Substitutions in a nanobody modelled against an integrase catalytic region

A strand-borne tyrosine, flanked by other aromatic residues, marked the site studied on the target, the catalytic region of an integrase from Candidatus Scalindua japonica. All structures and outcomes below were predicted by a structural model and, though plausible, have not been checked by experiment.

Target sequence: MPRRKKVSKVKGRRICQNRTISKPDELWELDLKYGYIHGEERFYFILIIIDVFVRYVVNYHIGLSCTGKDLVLALNIAVEKHKLDTNQLIIRSDNGSQMTSKVFIKNMESYNNEVIHELIPPATPNKNAHVEAFNSILEIEFMQVRYFHSYGQAYDETIEFIDKYNTERIHGLLNWNTPIEARKAYLNGGNLG

Starting nanobody sequence: QVQLQESGGGLVQPGGSLRLSCAASGRIYSNDMMSWFRQAPGKEREFVATAMVGSSQIFYADSVQGRFTVSRDNAKNTVYLQMNSLKPEDTAVYYCAIMEPDDGYLEYKYWGQGTQVTVSS

Folding the sequences together gives this model.
């Protein structure tokens, strides 16, 4: 981990804490998953940014690589698309190598405390529970039932799965709405009916 | 620097079972993968199975699917390979490796010294 650097210090990382979340864009969780490309015998990255309140995938990165720059780009696009006026957004992740990169840390500093990163420590019962629920769905309904001949196929089908998850999958905890329906309802000042 | 130590190899009859262990020391990140490879004499090294350190993701090569099972001990940074219904073609030196992102690209940077598995009557 590049913590050393000449006298310049990486700011202490915030540890996750219990939080009450009452609306979209208060807490997002990040996770990195790998897919396998059987026909090419290699892996690809699936980076997910999910809004935990409405279980909505706000953005993602899919590629044969996933650098700190890729994470920053995906995050900045998500932040730009959402209104973050006076509200503080919390971003949670485990301690993956992308989350310890200089480019990611510098990007978090550039948000001037409007977007804050919280670390989930190793071996913690309070892990990325909402991302883990999404990852279970991705694994069971997509990864375990597909055989990918090429990266192009894997890329296209992964995007399609994520888009359908947001637009078509109903959840009991969302009062049987899809993630995008729930998000729209709350962002328009409503509640789920 | 990560160091990997395999154990559990041996001689077994066809249809038998073995359990391999790979203990890792050093810094392991949640987005790393602990993988098993094998190399038979005169053949290229081939992928067997992998488990992601920070998640439940597990992948198997087609040739071992349904016969081999990967598991991890979260407290010991140890991955196991349970090999059932062993066949003579499973005879190989089995290697443990760590795949980790290097500047965002997956790379097998650390390898163990290997443990011999021999399946013969």
């Amino acid at each position: 981990m590049p913590r050393r650097k000449k006298v310049s210090k990486v700011k202490g990382r915030r540890i996750c804490q219990n939080r009450t979340i009452s609306k979209p864009d208060e807490l997002w969780e990040l996770d990195l998953k790998y897919g396998y490309i059987h026909g090419e015998e290699r892996f690809y990255f699936i980076l997910i940014i999910i809004d935990v309140f409405v279980r909505y995938v706000v953005n993602y990165h899919i590629g044969l690589s996933c650098t700190g720059k890729d994470l920053v780009l995906a995050l900045n696009i998500a932040v730009e698309k959402h209104k973050l006026d006076t509200n503080q957004l919390i971003i949670r992740s485990d301690n993956g190598s992308q989350m310890t990169s200089k480019v990611f840390i510098k990007n978090m500093e550039s948000y001037n405390n409007e977007v804050i990163h919280e670390l989930i420590p190793p071996a913690t019962p309070n892990k990325n529970a909402h991302v883990e629920a999404f990852n279970s769905i991705l694994e069971i309904e997509f990864m375990q039932v597909r055989y990918f001949h090429s990266y192009g196929q894997a890329y296209d089908e992964t995007i399609e799965f994520i888009d359908k998850y947001n637009t078509e999958r109903i959840h009991g905890l969302l009062n049987w709405n899809t993630p995008i329906e729930a998000r729209k309802a709350y962002l328009n000042g409503g509640n789920l009916g | 620097q990560v160091q990997l130590q395999e154990s559990g190899g041996g001689l077994v009859q066809p249809g038998g079972s073995l359990r391999l262990s790979c203990a890792a020391s050093g810094r392991i990140y949640s987005n790393d993968m602990m993988s098993w490879f094998r190399q038979a004499p005169g053949k290229e090294r081939e992928f067997v199975a992998t488990a992601m350190v920070g998640s439940s993701q597990i992948f198997y090569a087609d040739s071992v699917q349904g016969r081999f099972t990967v598991s991890r001990d979260n407290a010991k940074n140890t991955v196991y390979l349970q090999m059932n219904s062993l066949k003579p073609e499973d005879t190989a030196v089995y290697y443990c490796a760590i795949m980790e992102p290097d500047d965002g690209y997956l790379e097998y940077k650390y390898w163990g010294q290997g443990t011999q598995v021999t399946v013969s009557s």

Numbering was sequential along each chain, not by an antibody scheme. That tyrosine, Y34, formed an aromatic surface with target Y36, F43 and F45, covered initially by residues from all three binding loops (CDR1 to CDR3) and by framework F47. Target D94, S97, Q98 and E139 supplied hydrogen bonds. A script made each substitution in the working design, meaning the best nanobody so far.

T50->I, in CDR2, was predicted to weaken binding. Threonine had rested against target F43, whereas the isoleucine design could not be placed reliably. A larger, hydrophobic side chain might seem suited to a phenyl ring, but space may have been limited.

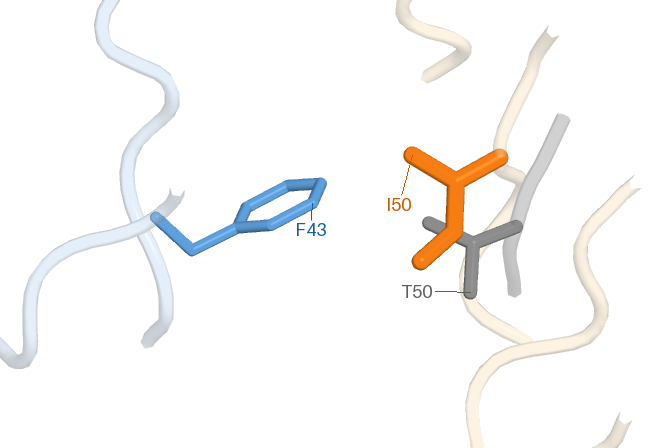
T50->I beside target F43, with the old side chain in gray, the new one in orange and the target in blue. Here and below, any dashes link polar atoms that lie close in one sampled model; the text goes by what most predictions agree on, which may be fewer bonds.

With Y29->F, in CDR1, the modelled interface deteriorated. The tyrosine had only grazed target N95, yet removing its hydroxyl left no dependable binding pose. So marginal a contact did not explain the result.

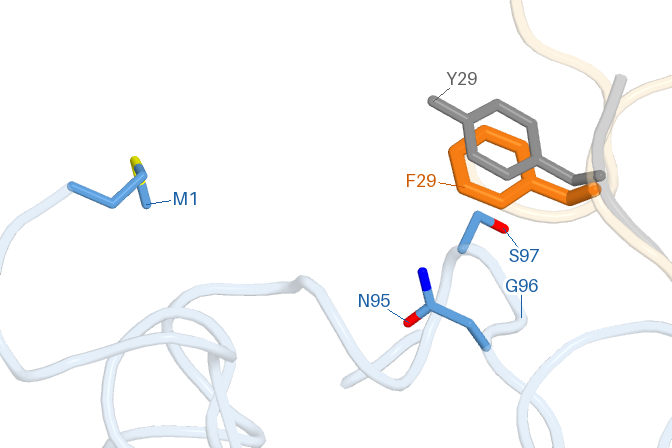
Y29->F with target M1, N95, G96 and S97.

G104->S, in CDR3, weakened predicted binding. The glycine backbone had been hydrogen-bonded to the backbone of target C66, and with serine the pose became uncertain. Such a close approach of main chains may leave little room for a side chain.

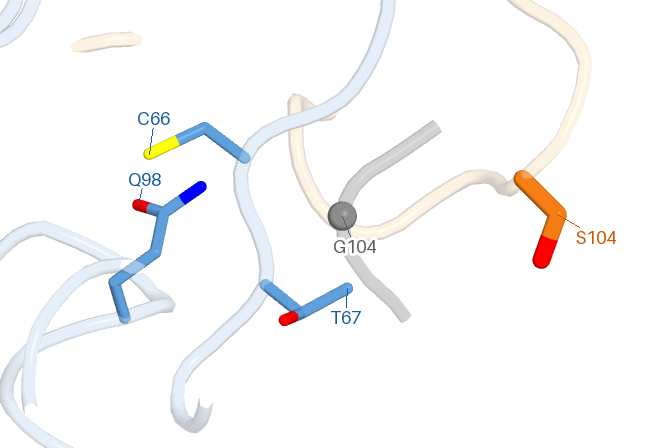
G104->S laid onto the earlier design's pose, with target C66, T67 and Q98.

The modelled interface deteriorated with T50->Q. No trustworthy arrangement replaced the packing of threonine on target F43. Since polar glutamine and nonpolar isoleucine both fared worse, size or shape seemed a likelier cause than polarity.

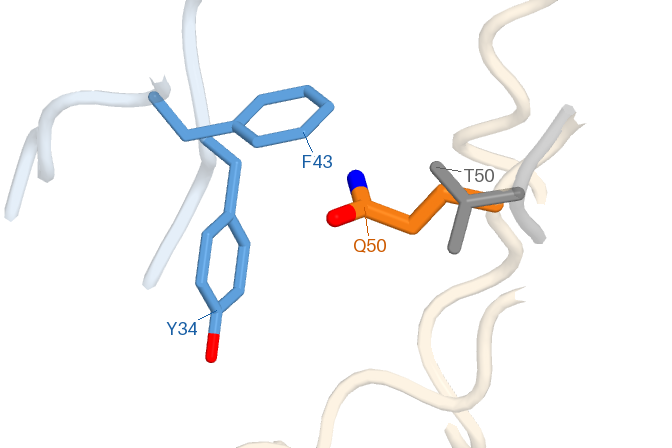
T50->Q with target Y34 and F43.

G104->F was predicted to weaken binding. The model gave no settled pose in which to assess the backbone bond to target C66. The results for both serine and phenylalanine suggested that the loop needed glycine's compactness or its unusual backbone angles.

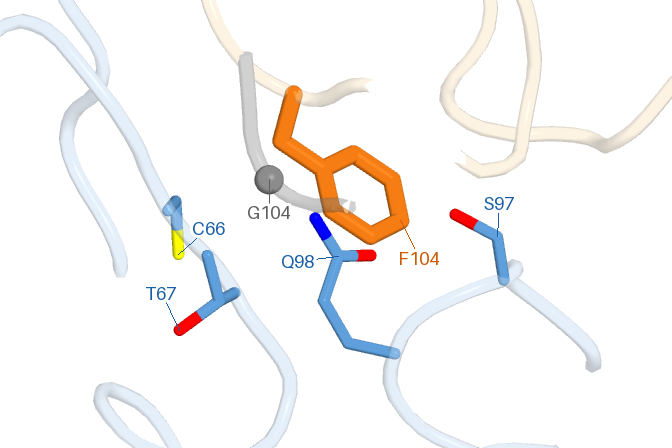
G104->F with target C66, T67, S97 and Q98.

F59->L, in CDR2, probably weakened predicted binding. The phenyl ring had lain against target Y34, Y36 and F43, while the leucine design had no reliable placement. Leucine is also hydrophobic, but lacks the flat face that may have suited these rings. The starting nanobody remained the working design.

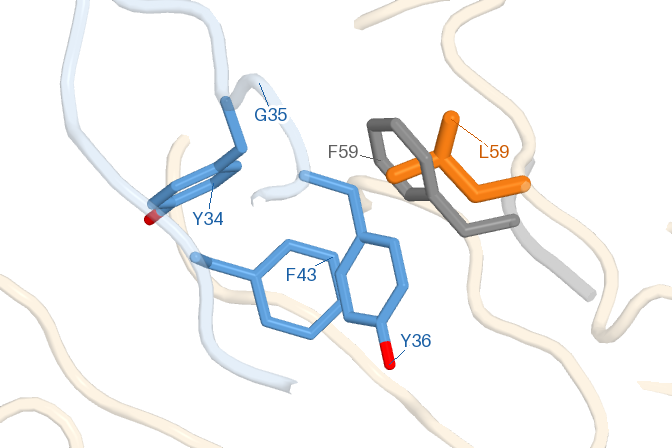
F59->L with target Y34, G35, Y36 and F43.

D102->R, in CDR3, was predicted to strengthen binding and was carried forward. Neither aspartate nor arginine touched the target consistently, although binder S30 gained a hydrogen bond to the backbone of target G96. The charge reversal may have acted indirectly, since no contact of the arginine itself explained the gain.

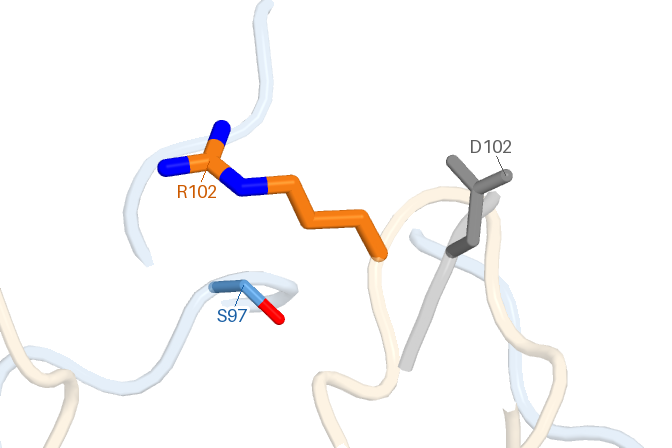
D102->R with target S97.

With N31->G, in CDR1, the modelled interface improved, giving a new working design. Asparagine had packed against target L32 and G96 and hydrogen-bonded to Q98 and the S97 backbone, while its own backbone bonded to Y34. Glycine merely brushed Y34, and the nanobody shifted. Binder P101 gained packing on target Y34, binder Q57 moved from target K33 to E139, binder F47 moved from target F43 to E41, and binder S30 lost its bond to target G96. Removing a well-connected side chain apparently allowed a better overall fit.

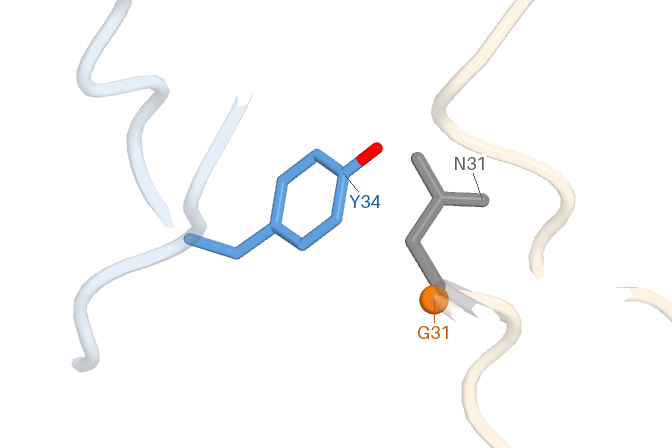
N31->G with target Y34, the old binder laid onto the new pose.

P101->V, in CDR3, was predicted to strengthen binding greatly and entered the working design. Valine kept proline's packing on target Y34 and F45, also reached L32 and K33, and formed a backbone hydrogen bond to Y34. Replacing proline frees a backbone NH, which, along with valine's branched hydrophobic side chain, plausibly explained the gain. Binder M99 also gained contact with target Y34, and framework D62 made a backbone hydrogen bond to target E41, though this brought like charges together. Binder F47, M52 and L106 lost packing on target E41, Y34 and Y44, respectively.

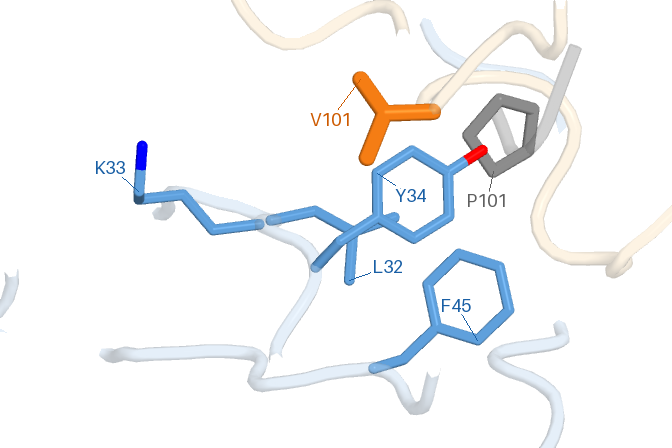
P101->V with target L32, K33, Y34 and F45.

When Y29->F was made in this working design, the modelled interface deteriorated sharply. The tyrosine now lay against target P122, whereas phenylalanine held no lasting contact. The nanobody moved, breaking the hydrogen bonds from its S55 and S56 to target E139 and Q144, respectively, and the packing of its Q57 on E139. New contacts, including hydrogen bonds from binder S30 to target D94 and from the binder G31 backbone to target Y34, evidently did not compensate.

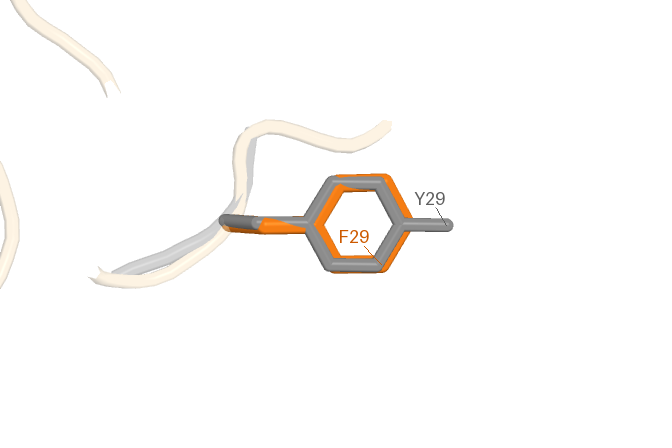
Y29->F, the old binder laid onto the new pose, with no target residue near enough to draw.

S30->I, in CDR1, weakened predicted binding substantially. Serine had made no persistent contact, and isoleucine only skimmed target D94 and P122. In the altered pose, binder Q57 left target E139 for K33 and the Y34 backbone, and binder S55 and S56 lost their hydrogen bonds. Added bulk in CDR1 may thus have displaced CDR2.

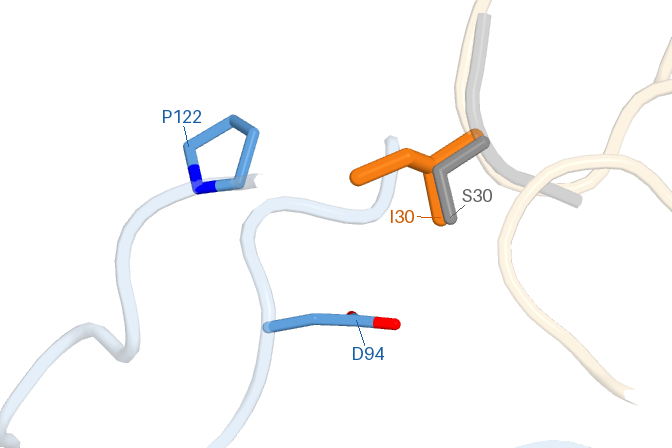
S30->I with target D94 and P122, the old binder laid onto the new pose.

F59->L, made in the current working design, was predicted to weaken binding greatly. The ring by then packed on target Y36 and M143, and leucine again left the complex poorly defined. An aromatic side chain appeared to be preferred even after its partners had partly changed.

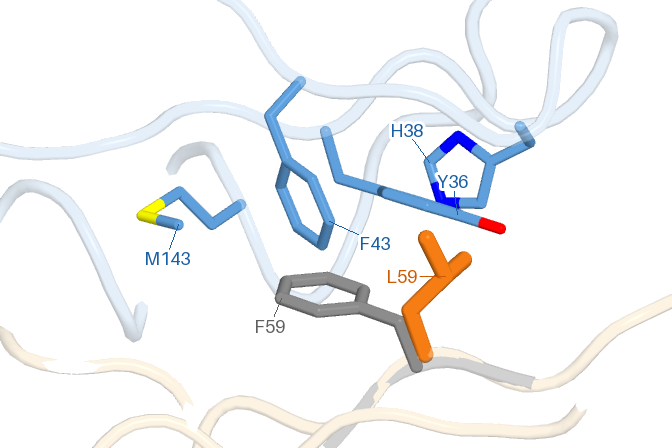
F59->L laid onto the earlier design's pose, with target Y36, H38, F43 and M143.

Y29->V caused a large deterioration of the modelled interface. The shorter valine lost tyrosine's contact with target P122, and binder S56 no longer bonded to target Q144. Taken with the phenylalanine designs, this suggested that the whole tyrosine, hydroxyl included, helped position the nanobody.

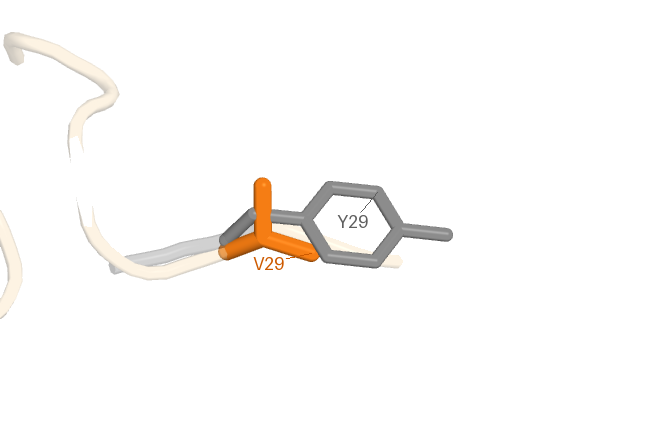
Y29->V, the old binder laid onto the new pose, with no target residue close enough to show.

M33->I, in CDR1, was predicted to weaken binding markedly. Both side chains packed on target Y34 and F43, so the direct contacts did not explain the loss. However, binder M99 lost contact with target Y34 and binder D62 left target E41, despite gains at binder F47, M52 and S56. Isoleucine, branched near the backbone, may have disturbed neighbors that flexible methionine accommodated.

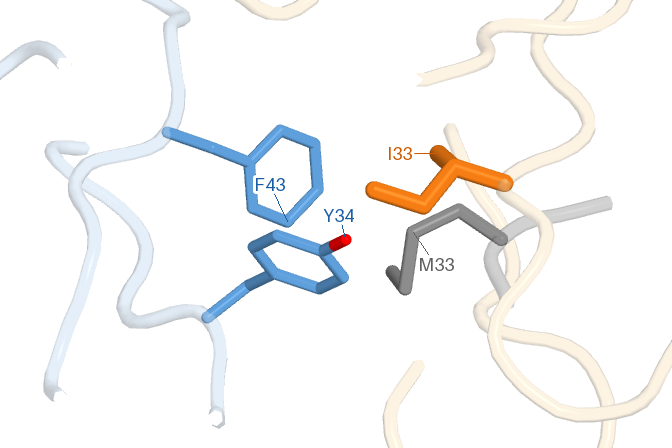
M33->I with target Y34 and F43.

With M99->G, in CDR3, the modelled interface deteriorated severely. Methionine had covered target Y34 and F43, and glycine kept no stable contact, presumably leaving a gap over these rings. The nanobody repositioned, gaining contacts through its S30, G31 and M52 but losing those of its S55, S56 and Q57 with target E139 and Q144.

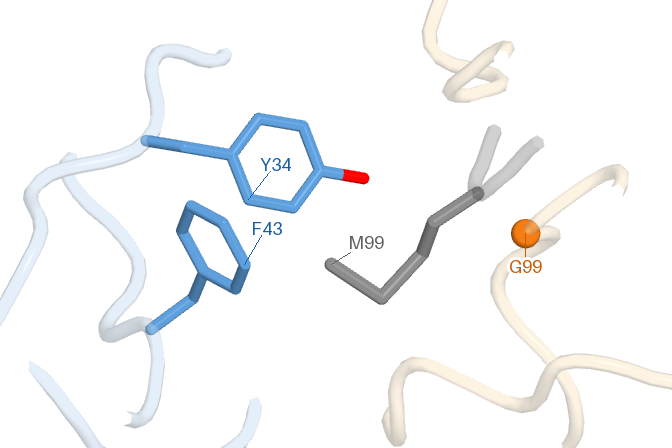
M99->G with target Y34 and F43.

The best design overall carried N31->G + P101->V + D102->R. It was predicted to bind far more strongly than the starting nanobody, although confidence in its interface was only moderate.

Final nanobody sequence: QVQLQESGGGLVQPGGSLRLSCAASGRIYSGDMMSWFRQAPGKEREFVATAMVGSSQIFYADSVQGRFTVSRDNAKNTVYLQMNSLKPEDTAVYYCAIMEVRDGYLEYKYWGQGTQVTVSS

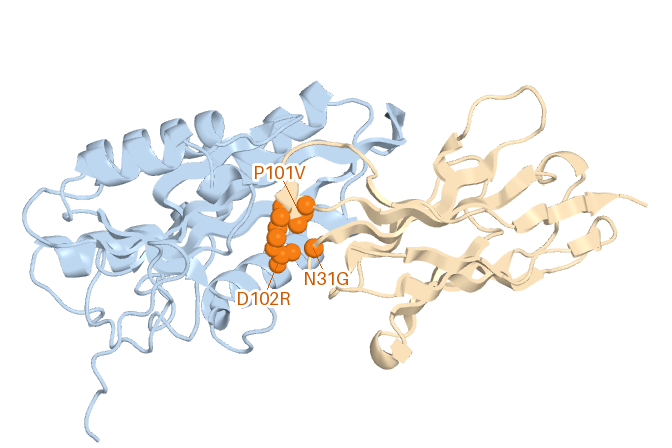
The whole final complex, with the target in pale blue, the binder in pale orange and the side chains that differ from the start as orange spheres.

Overall, the predictions favored close hydrophobic coverage of target Y34, F43 and F45, supplied by the binder's flexible M33 and M99 and aliphatic V101 and L106, with aromatic F59 against target Y36 and M143. The CDR3 backbone added hydrogen bonds, from E100 and V101 to target Y34, from R102 and D103 to target S97, and from G104 to target C66. The binder's polar S55, S56 and Q57 engaged the helical target residues E139 and Q144, and loss of these contacts accompanied several large declines.

Within the binder, the predictions also favored glycine at 31 and 104, tyrosine at 29, small polar residues at 30 and 50, and arginine over aspartate at 102. They disfavored added bulk at 30, 50 or 104, proline at 101, isoleucine at 33, and removal of the hydroxyl at 29, the ring at 59 or the side chain at 99.